# Binder mutations at the interface with RecX

The target was regulatory protein RecX from Bacteroidota, possibly a single domain of it.

Target sequence: MNSGRKYSLLEAKTKLEALCAYQERCSQELDRKMRTWGLDQEDRDALLADLISNNFLSEERFAEAYVSGKVNIKRWGKIKIRQHLKQKAISDYSIKKALEGVEDEVYFGNLRRLTEQKYSTLKGPDDYNKKVKLYRYLSGKGYETEFVREVMEEIMNKK

Starting minibinder sequence: SAEAERAFREGDGEGLLEAYESGSPEDLSAAALEFLKQRLEEVLADQQAKIAASGEPPTPQQERQVKALEYLIEQLQEEKEAAERREEERRRQ

The predicted pose of the binder on its target:
């Protein structure tokens, strides 16, 4: 008797399917949720396998949706996105594929806009301290060092 | 809860769904439950539109998606009605 279970297996399956239909999910998220429902490991593994085999759950679709949201809405750089996807146990293959789908015009447009906006808020001469502040901000968004340096030079030399 | 109230104020359907699934349904107001139900109804309508636009019968996976969404929507309707009764009872006291 599974006395600690919140839902029957059929109820859990239906709820998981609804969650996947509402929004793309990763296996780690669903496993954590099933743990809170009191399902043992055998049942959690079986439900995950069923969701994957029936295409309710897809690591590649989740990674693509995650990358799209972080690039288009949060304006994150790929370093930060990759780090967060790794923390969600997404495979290197799925991460690489999802990041390759990002359009360069969108990605570098985001970087330029963030650079211009942050630069406009920094007072005083274009000294070392100002450059460090701008660099730290852009690196904190997850952008690659070489691209940050290149875009900073571009923006600061236009004035 | 504070998380549920913030999600509702911000129109955050995913955050509200998470609060519903991890907390007690009694912690959500009838208005919050109605809002969440409407978000799932939008997803259901989108899925039905995709099936219709394909010109083909729904696949077994699509049928399961529709039924799963309908199940959760029905549960939310029942919880909303329960919340309405609790809120009405409080107003009488």
């Amino acid at each position: 008797m599974n006395s600690g279970r919140k839902y029957s297996l059929l109820e859990a399956k239906t709820k998981l399917e609804a969650l996947c239909a509402y929004q793309e999910r990763c296996s780690q998220e669903l496993d954590r949720k099933m743990r809170t429902w009191g399902l043992d490991q055998e049942d959690r593994d079986a439900l995950l396998a069923d969701l994957i085999s029936n295409n309710f759950l897809s690591e590649e679709r989740f990674a693509e949706a995650y990358v799209s949201g972080k690039v288009n809405i949060k304006r994150w750089g790929k370093i930060k996105i990759r780090q967060h996807l790794k923390q969600k146990a997404i495979s290197d293959y799925s991460i690489k594929k999802a990041l390759e789908g990002v359009e360069d015009e969108v990605y570098f447009g985001n970087l330029r806009r963030l650079t211009e906006q942050k630069y406009s808020t920094l007072k005083g001469p274009d000294d070392y301290n100002k450059k460090v502040k701008l660099y730290r901000y852009l690196s904190g968004k997850g952008y690659e060092t070489e691209f940050v340096r290149e875009v900073m030079e571009e923006i600061m030399n236009k004035k | 809860s504070a998380e549920a109230e913030r999600a509702f104020r911000e129109g955050d359907g995913e955050g509200l769904l998470e609060a519903y699934e991890s907390g007690s349904p009694e912690d959500l107001s009838a208005a919050a439950l109605e809002f969440l139900k409407q978000r799932l109804e939008e997803v259901l309508a989108d899925q039905q539109a995709k099936i219709a636009a394909s010109g083909e019968p729904p696949t077994p996976q699509q049928e399961r998606q529709v039924k799963a969404l309908e199940y959760l929507i029905e549960q939310l309707q029942e919880e909303k009605e329960a919340a309405e009764r609790r809120e009405e009872e409080r107003r009488r006291q």

All structures and effects on binding were computed predictions, and none was measured.

## The central contacts of binder helices 2 and 3

With E21V+L40Y, predicted affinity for the target rose sharply. On binder helix 2, E21 had formed a salt bridge with target K15. V21 instead packed against target K15, L19, K33 and W37, while its backbone hydrogen-bonded to Y7 and W37. On helix 3, L40 had rested on target Y22, whereas Y40 lay against target A18 and A21 and hydrogen-bonded to the A18 backbone. Binder S22 and G23 also gained backbone hydrogen bonds to target K6 and Y7. Closer nonpolar packing probably helped, although neither mutation could be credited alone. This mutant became the template.

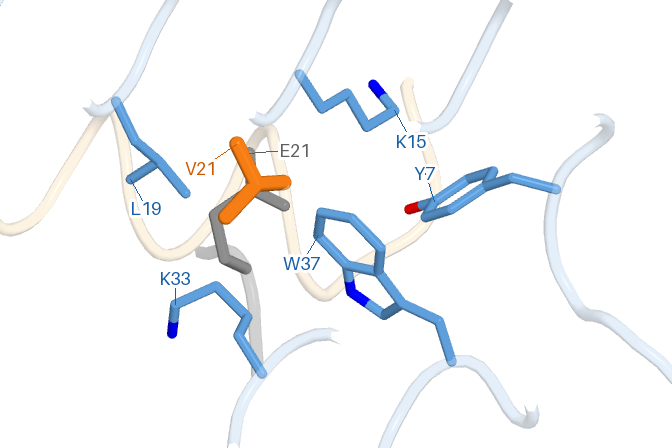
E21V among target Y7, K15, L19, K33 and W37, with the old side chain in gray, the new one in orange and target residues in blue. These views use one predicted model apiece and draw its polar contacts as dashes; a bond that most other predictions lack is treated as absent in the text.

The V21I+V43M mutant likely engaged the target less well. I21 retained contact with target K15, L19 and W37, but lost the packing on K33 and the backbone bond to W37. M43, on helix 3, reached target Y22, where V43 had only grazed target A21. Even a modest enlargement at position 21 may have disturbed the fit, and the template was kept.

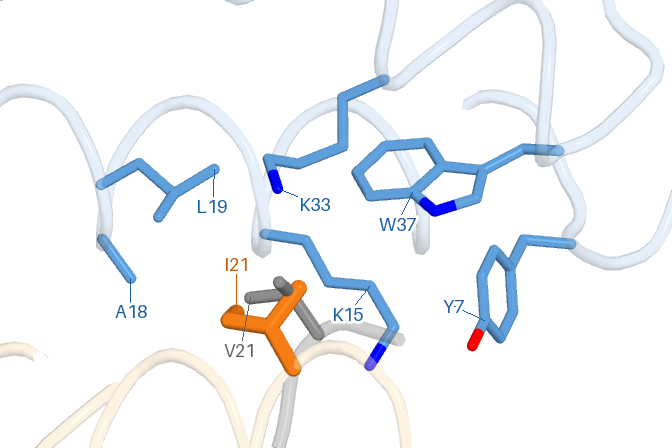
V21I with target Y7, K15, A18, L19, K33 and W37.

L17Q+S22L was expected to weaken the complex greatly. In the template, binder L17 lay against target A18, L19 and Y22, and binder S22 made a backbone hydrogen bond to target K6. The mutant could not be placed reliably on the target, so its contacts were unknown. A polar amide on this nonpolar patch was one plausible cause.

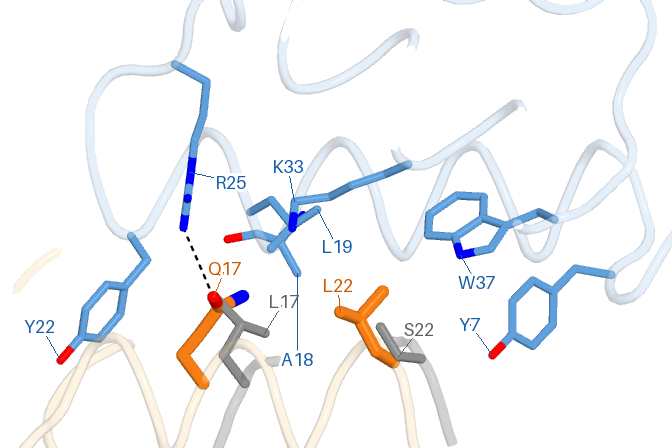
L17Q+S22L with target Y7, A18, L19, Y22, R25, K33 and W37.

## Binder helix 4 and the contacts around target Y22

According to the model, Q65R+A68M probably left recognition of the target intact. On helix 4, Q65 had packed on target F56 and hydrogen-bonded to the backbone of N54 and N55. R65 instead contacted target A21 and its backbone. M68 extended the contact of A68 with target F56 to T14, E17, A18 and A21. Meanwhile, binder V21 lost its bond to target W37, and binder L17 left target A18. Gains and losses apparently balanced, and the template was unchanged.

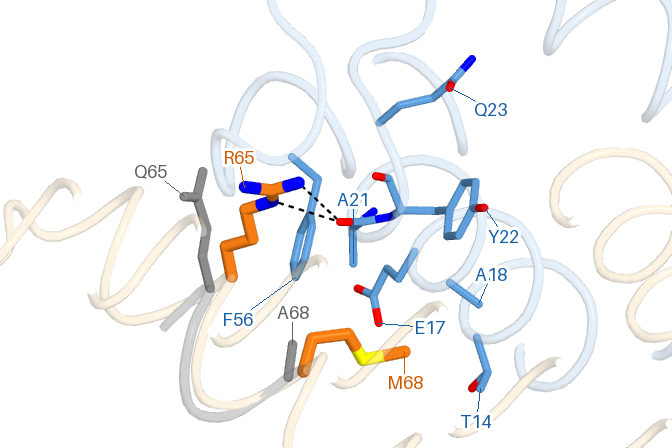
Q65R+A68M with target T14, E17, A18, A21, Y22, Q23 and F56, the old binder being laid onto the new pose.

For R39E+R64Q, the prediction was better binding. E39, on helix 3, packed on and hydrogen-bonded to target Y22, as R39 had. Q64, on helix 4, stayed against target N54 without the arginine's hydrogen bond. Binder Q61 gained packing on target N55, and binder L72 on T14. These small shifts did not clearly explain the gain, although removing positive charge may have suited a target surface with several basic residues. This mutant became the template for the mutants that followed.

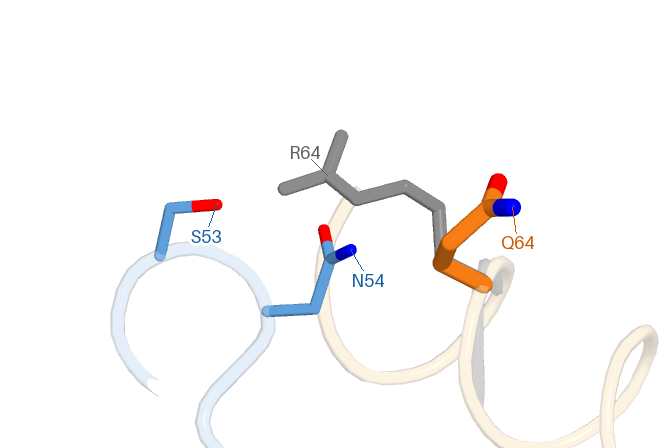
R64Q beside target S53 and N54.

The computed consequence of Y20L+E39R was a loss in complex formation. On helix 2, Y20 had only brushed target Y7 and K15, and L20 brushed K15 alone. R39 still packed on target Y22, but its hydrogen bond went to that residue's backbone. Binder V21 lost its bond to target W37. The result was consistent with a preference for glutamate at position 39, though Y20L could equally have been responsible.

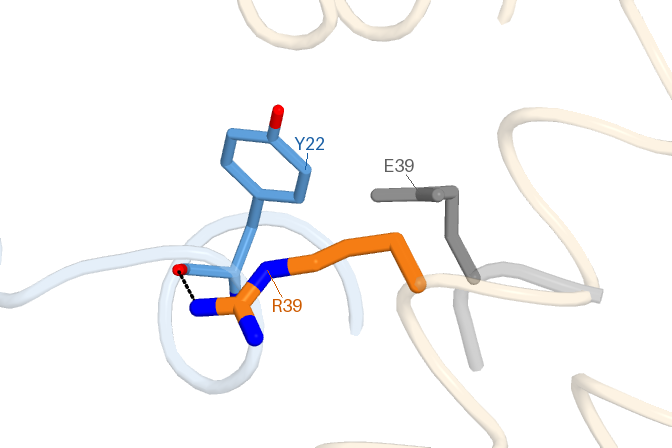
E39R beside target Y22.

With E18R+L72F, predicted affinity stayed about the same. Binder E18 had formed a salt bridge with target K33. R18 paired with target E29 instead, while lying near the like charge of R25. On helix 4, F72 covered target T14 and A18, as L72 had. The exchange of ion pairs and the larger hydrophobic side chain appeared tolerable together, but neither was adopted.

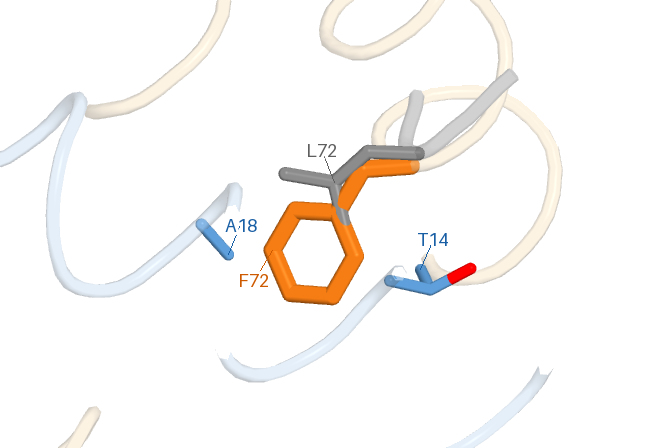
L72F against target T14 and A18.

Engagement of the target likely fell steeply in the Q65M+L72D mutant, for which no dependable binding geometry emerged. Methionine lacked the amide with which binder Q65 had bonded to the backbone of target N54 and N55. Aspartate introduced a charge where binder L72 had covered target T14 and A18. Because the previous mutant had kept this site hydrophobic without a predicted penalty, burying a carboxylate was a reasonable suspect.

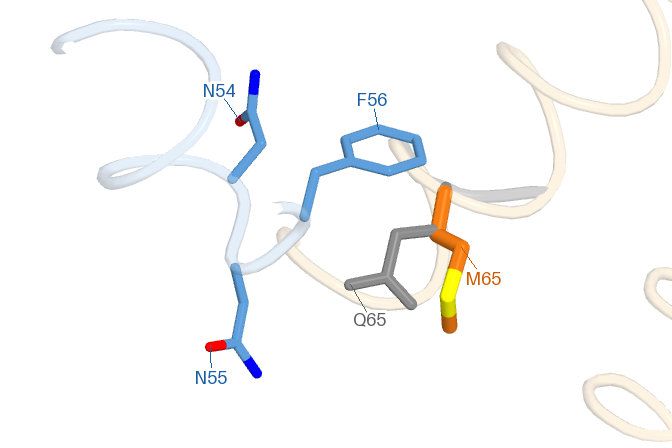
Q65M near target N54, N55 and F56, with the mutant laid onto the template's pose.

Y40G+Q61Y was expected to make the complex much weaker. Binder Y40 had packed on target A18 and Y22 and bonded to the A18 backbone, whereas G40 made no consistent contact. On helix 4, Q61 had lain against target N54 and N55. Y61 kept N55, packed on target R61, and hydrogen-bonded to target E24 and R61. Binder E39 also lost its bond to target Y22. The new contacts probably could not offset removal of the ring at position 40, and glycine may also have destabilized helix 3.

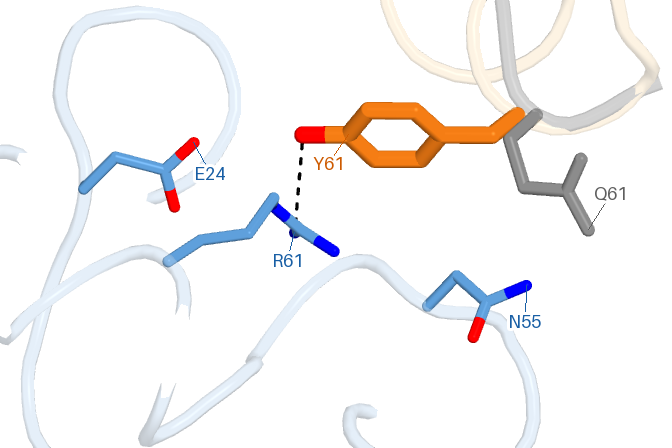
Q61Y with target E24, N55 and R61, the old binder being laid onto the new pose.

## The flanks of the binding surface

In the model, E14Y+Y71Q probably impaired recognition. On helix 2, E14 had formed a salt bridge with target R25, despite lying near the acidic E29. Y14 exchanged this for packing on target Y22 and Q23. On helix 4, Y71 had rested on target T14, but Q71 found no lasting partner. The new aromatic packing apparently did not repay the lost ion pair and T14 contact.

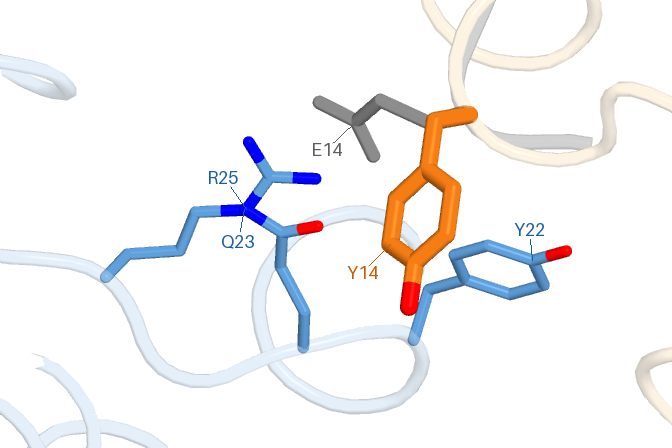
E14Y with target Y22, Q23 and R25.

For Y40M+A68G, the prediction was poorer binding. M40 still reached target Y22, but lost the tyrosine's packing and hydrogen bond at target A18. G68 scarcely met target E17 and F56, whereas A68 had packed on F56. Binder E39 lost its bond to target Y22, and binder Q61 came away from target N54 and N55. As with Y40G, the result suggested that the tyrosine mattered, although a glycine in helix 4 may have contributed.

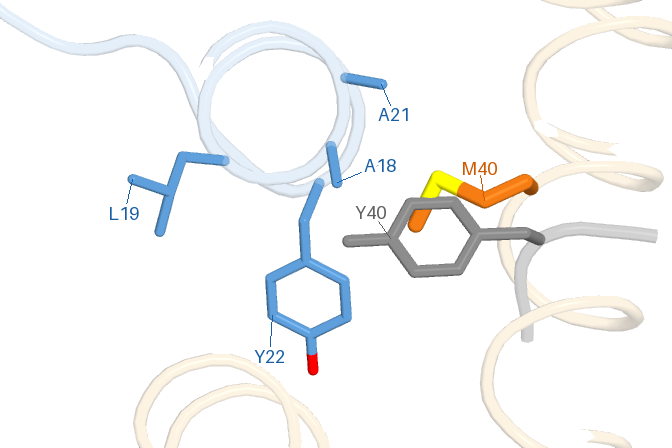
Y40M with target A18, L19, A21 and Y22.

The computed effect of Y20A+Y71R on complex formation was a loss. Binder A20 only grazed target K15, and R71 traded the tyrosine's packing on target T14 for a salt bridge with target E17. Binder V21 and G23 lost their backbone bonds to target W37 and Y7. The W37 bond had also disappeared in the Y20L mutant, so Y20 may have helped position its neighbors despite making little contact itself.

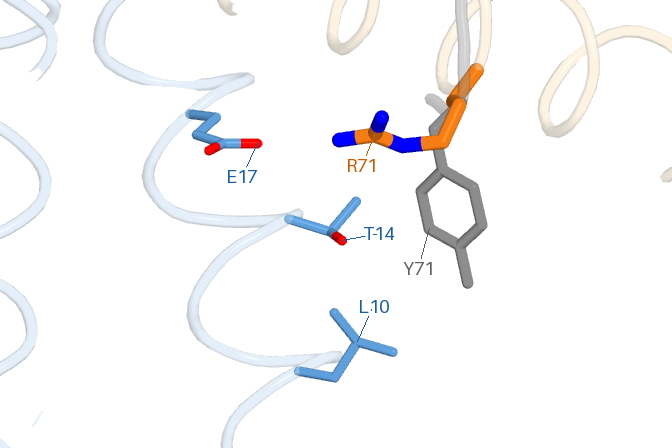
Y71R with target L10, T14 and E17.

With G13A+L17M, predicted affinity decreased. On helix 2, A13 packed against target Y22, which G13 had hardly reached. M17 retained target L19 and Y22 but lost the leucine's contact with target A18, and binder E39 no longer packed on Y22. The flexible methionine may have fitted the patch less well than branched leucine, or the added methyl at position 13 may have crowded target Y22.

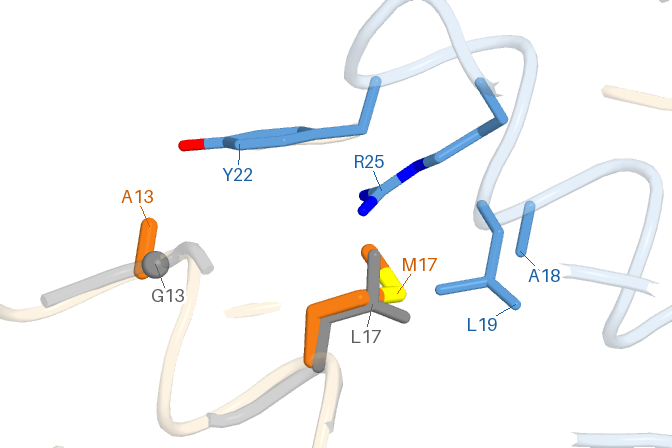
G13A+L17M with target A18, L19, Y22 and R25.

The E39L+A68K mutant likely engaged the target far less well. L39 packed on target Y22 but could not hydrogen-bond to it. K68 kept contact with target F56 and formed a salt bridge with target E17, while also approaching the like charge of K13. Binder Y71 and L72 both left target T14. Since methionine had been accommodated at position 68, lysine's charge seemed a likelier problem than its length, alongside the missing bond at position 39.

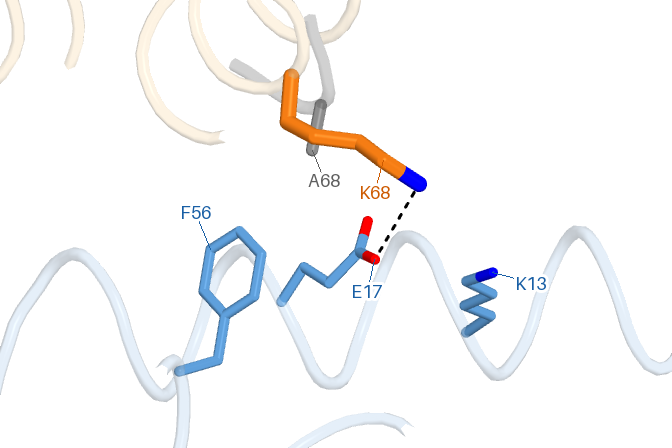
A68K with target K13, E17 and F56.

## The face of binder helix 2

E14L+V21E was expected to weaken the complex severely, and the mutant had no credible placement on the target. Leucine could not preserve the salt bridge between binder E14 and target R25. Glutamate returned a charge to the site where binder V21 had packed among target K15, L19, K33 and W37. The starting design had been placed with E21 present, so that reversion alone did not explain the failure to dock.

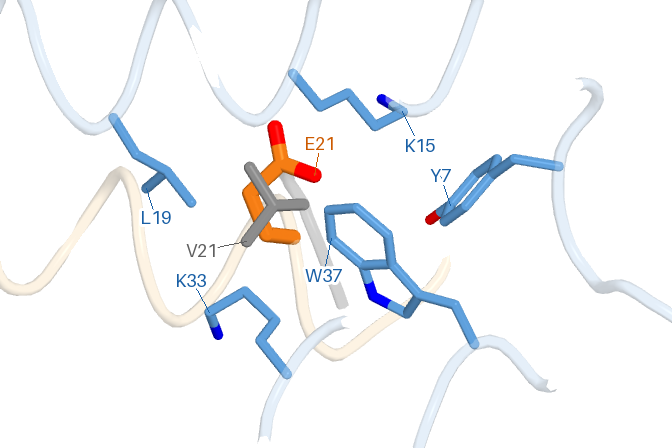
V21E among target Y7, K15, L19, K33 and W37.

According to the model, E14S+L17F probably impaired recognition greatly. S14 packed on target Y22 and hydrogen-bonded to R25, but lacked the charge for a salt bridge. F17 contacted target K15 and L19, leaving target A18 and Y22. Binder V21 and G23 lost their backbone bonds to target W37 and Y7. The larger ring may have shifted helix 2, compounding the loss of the ion pair.

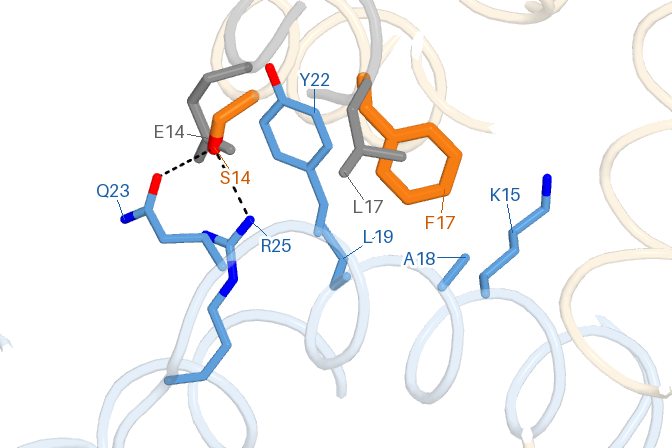
E14S+L17F with target K15, A18, L19, Y22, Q23 and R25.

For V21F+Q65N, the prediction was much poorer binding, with no trustworthy model of the complex. Phenylalanine was probably too large for the site beside target L19 and W37 that binder V21 had filled, in line with the isoleucine result. Asparagine kept an amide at binder position 65, but may have been too short to reach the backbone of target N54 and N55.

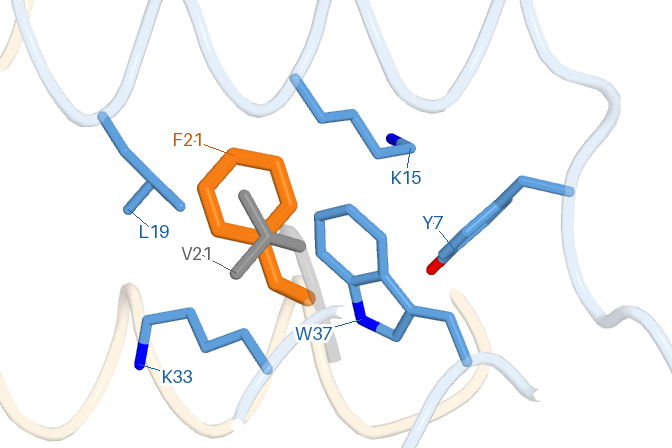
V21F among target Y7, K15, L19, K33 and W37.

The computed consequence of L17W+Q61T was a large loss in complex formation, and the binder's position was again unresolved. Tryptophan put a bulky ring where binder L17 had fitted against target A18, L19 and Y22. Threonine shortened the side chain with which binder Q61 had met target N54 and N55, and is also less favorable in a helix. Crowding at position 17 would agree with the phenylalanine result, although the two mutations were not separated.

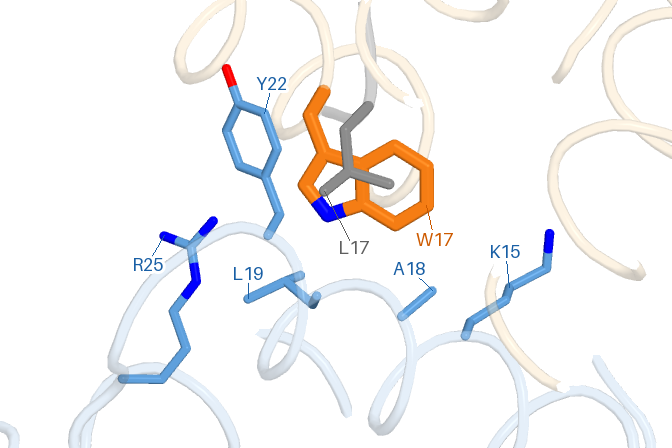
L17W with target K15, A18, L19, Y22 and R25.

## The resulting interface

The best design overall carried E21V+R39E+L40Y+R64Q. It had a confidently modelled interface and was predicted to bind far better than the starting design.

Final binder sequence: SAEAERAFREGDGEGLLEAYVSGSPEDLSAAALEFLKQEYEEVLADQQAKIAASGEPPTPQQEQQVKALEYLIEQLQEEKEAAERREEERRRQ

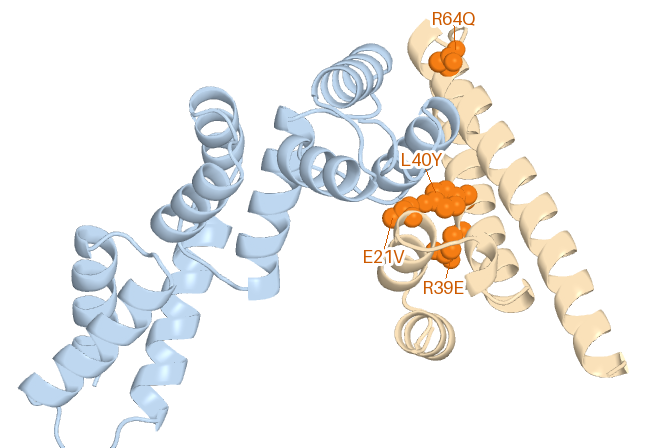
The whole final complex, with the target in pale blue, the binder in pale orange and the side chains that differ from the start as orange spheres.

Because mutations were always made in pairs, preferences at single positions remained inferences. The predictions favored a closely fitted hydrophobic center: valine at binder position 21 against target K15, L19, K33 and W37, leucine at 17 against target A18, L19 and Y22, and tyrosine at 40 supplying both packing and a hydrogen bond at target A18. Around it, they favored binder E14 paired with target R25, E39 bonded to target Y22, and retention of binder Y20 next to the backbone contacts with target K6, Y7 and W37.

On binder helix 4, the predictions favored glutamines at 61, 64 and 65 along target N54 to F56, a nonpolar side chain at 68 against F56, tyrosine at 71 on target T14, and leucine or phenylalanine at 72. They argued against larger or polar replacements at binder positions 17 and 21, glycine at 40 or 68, lysine at 68 and aspartate at 72. New contacts at the margins brought no predicted benefit when the central packing and its hydrogen bonds were disturbed.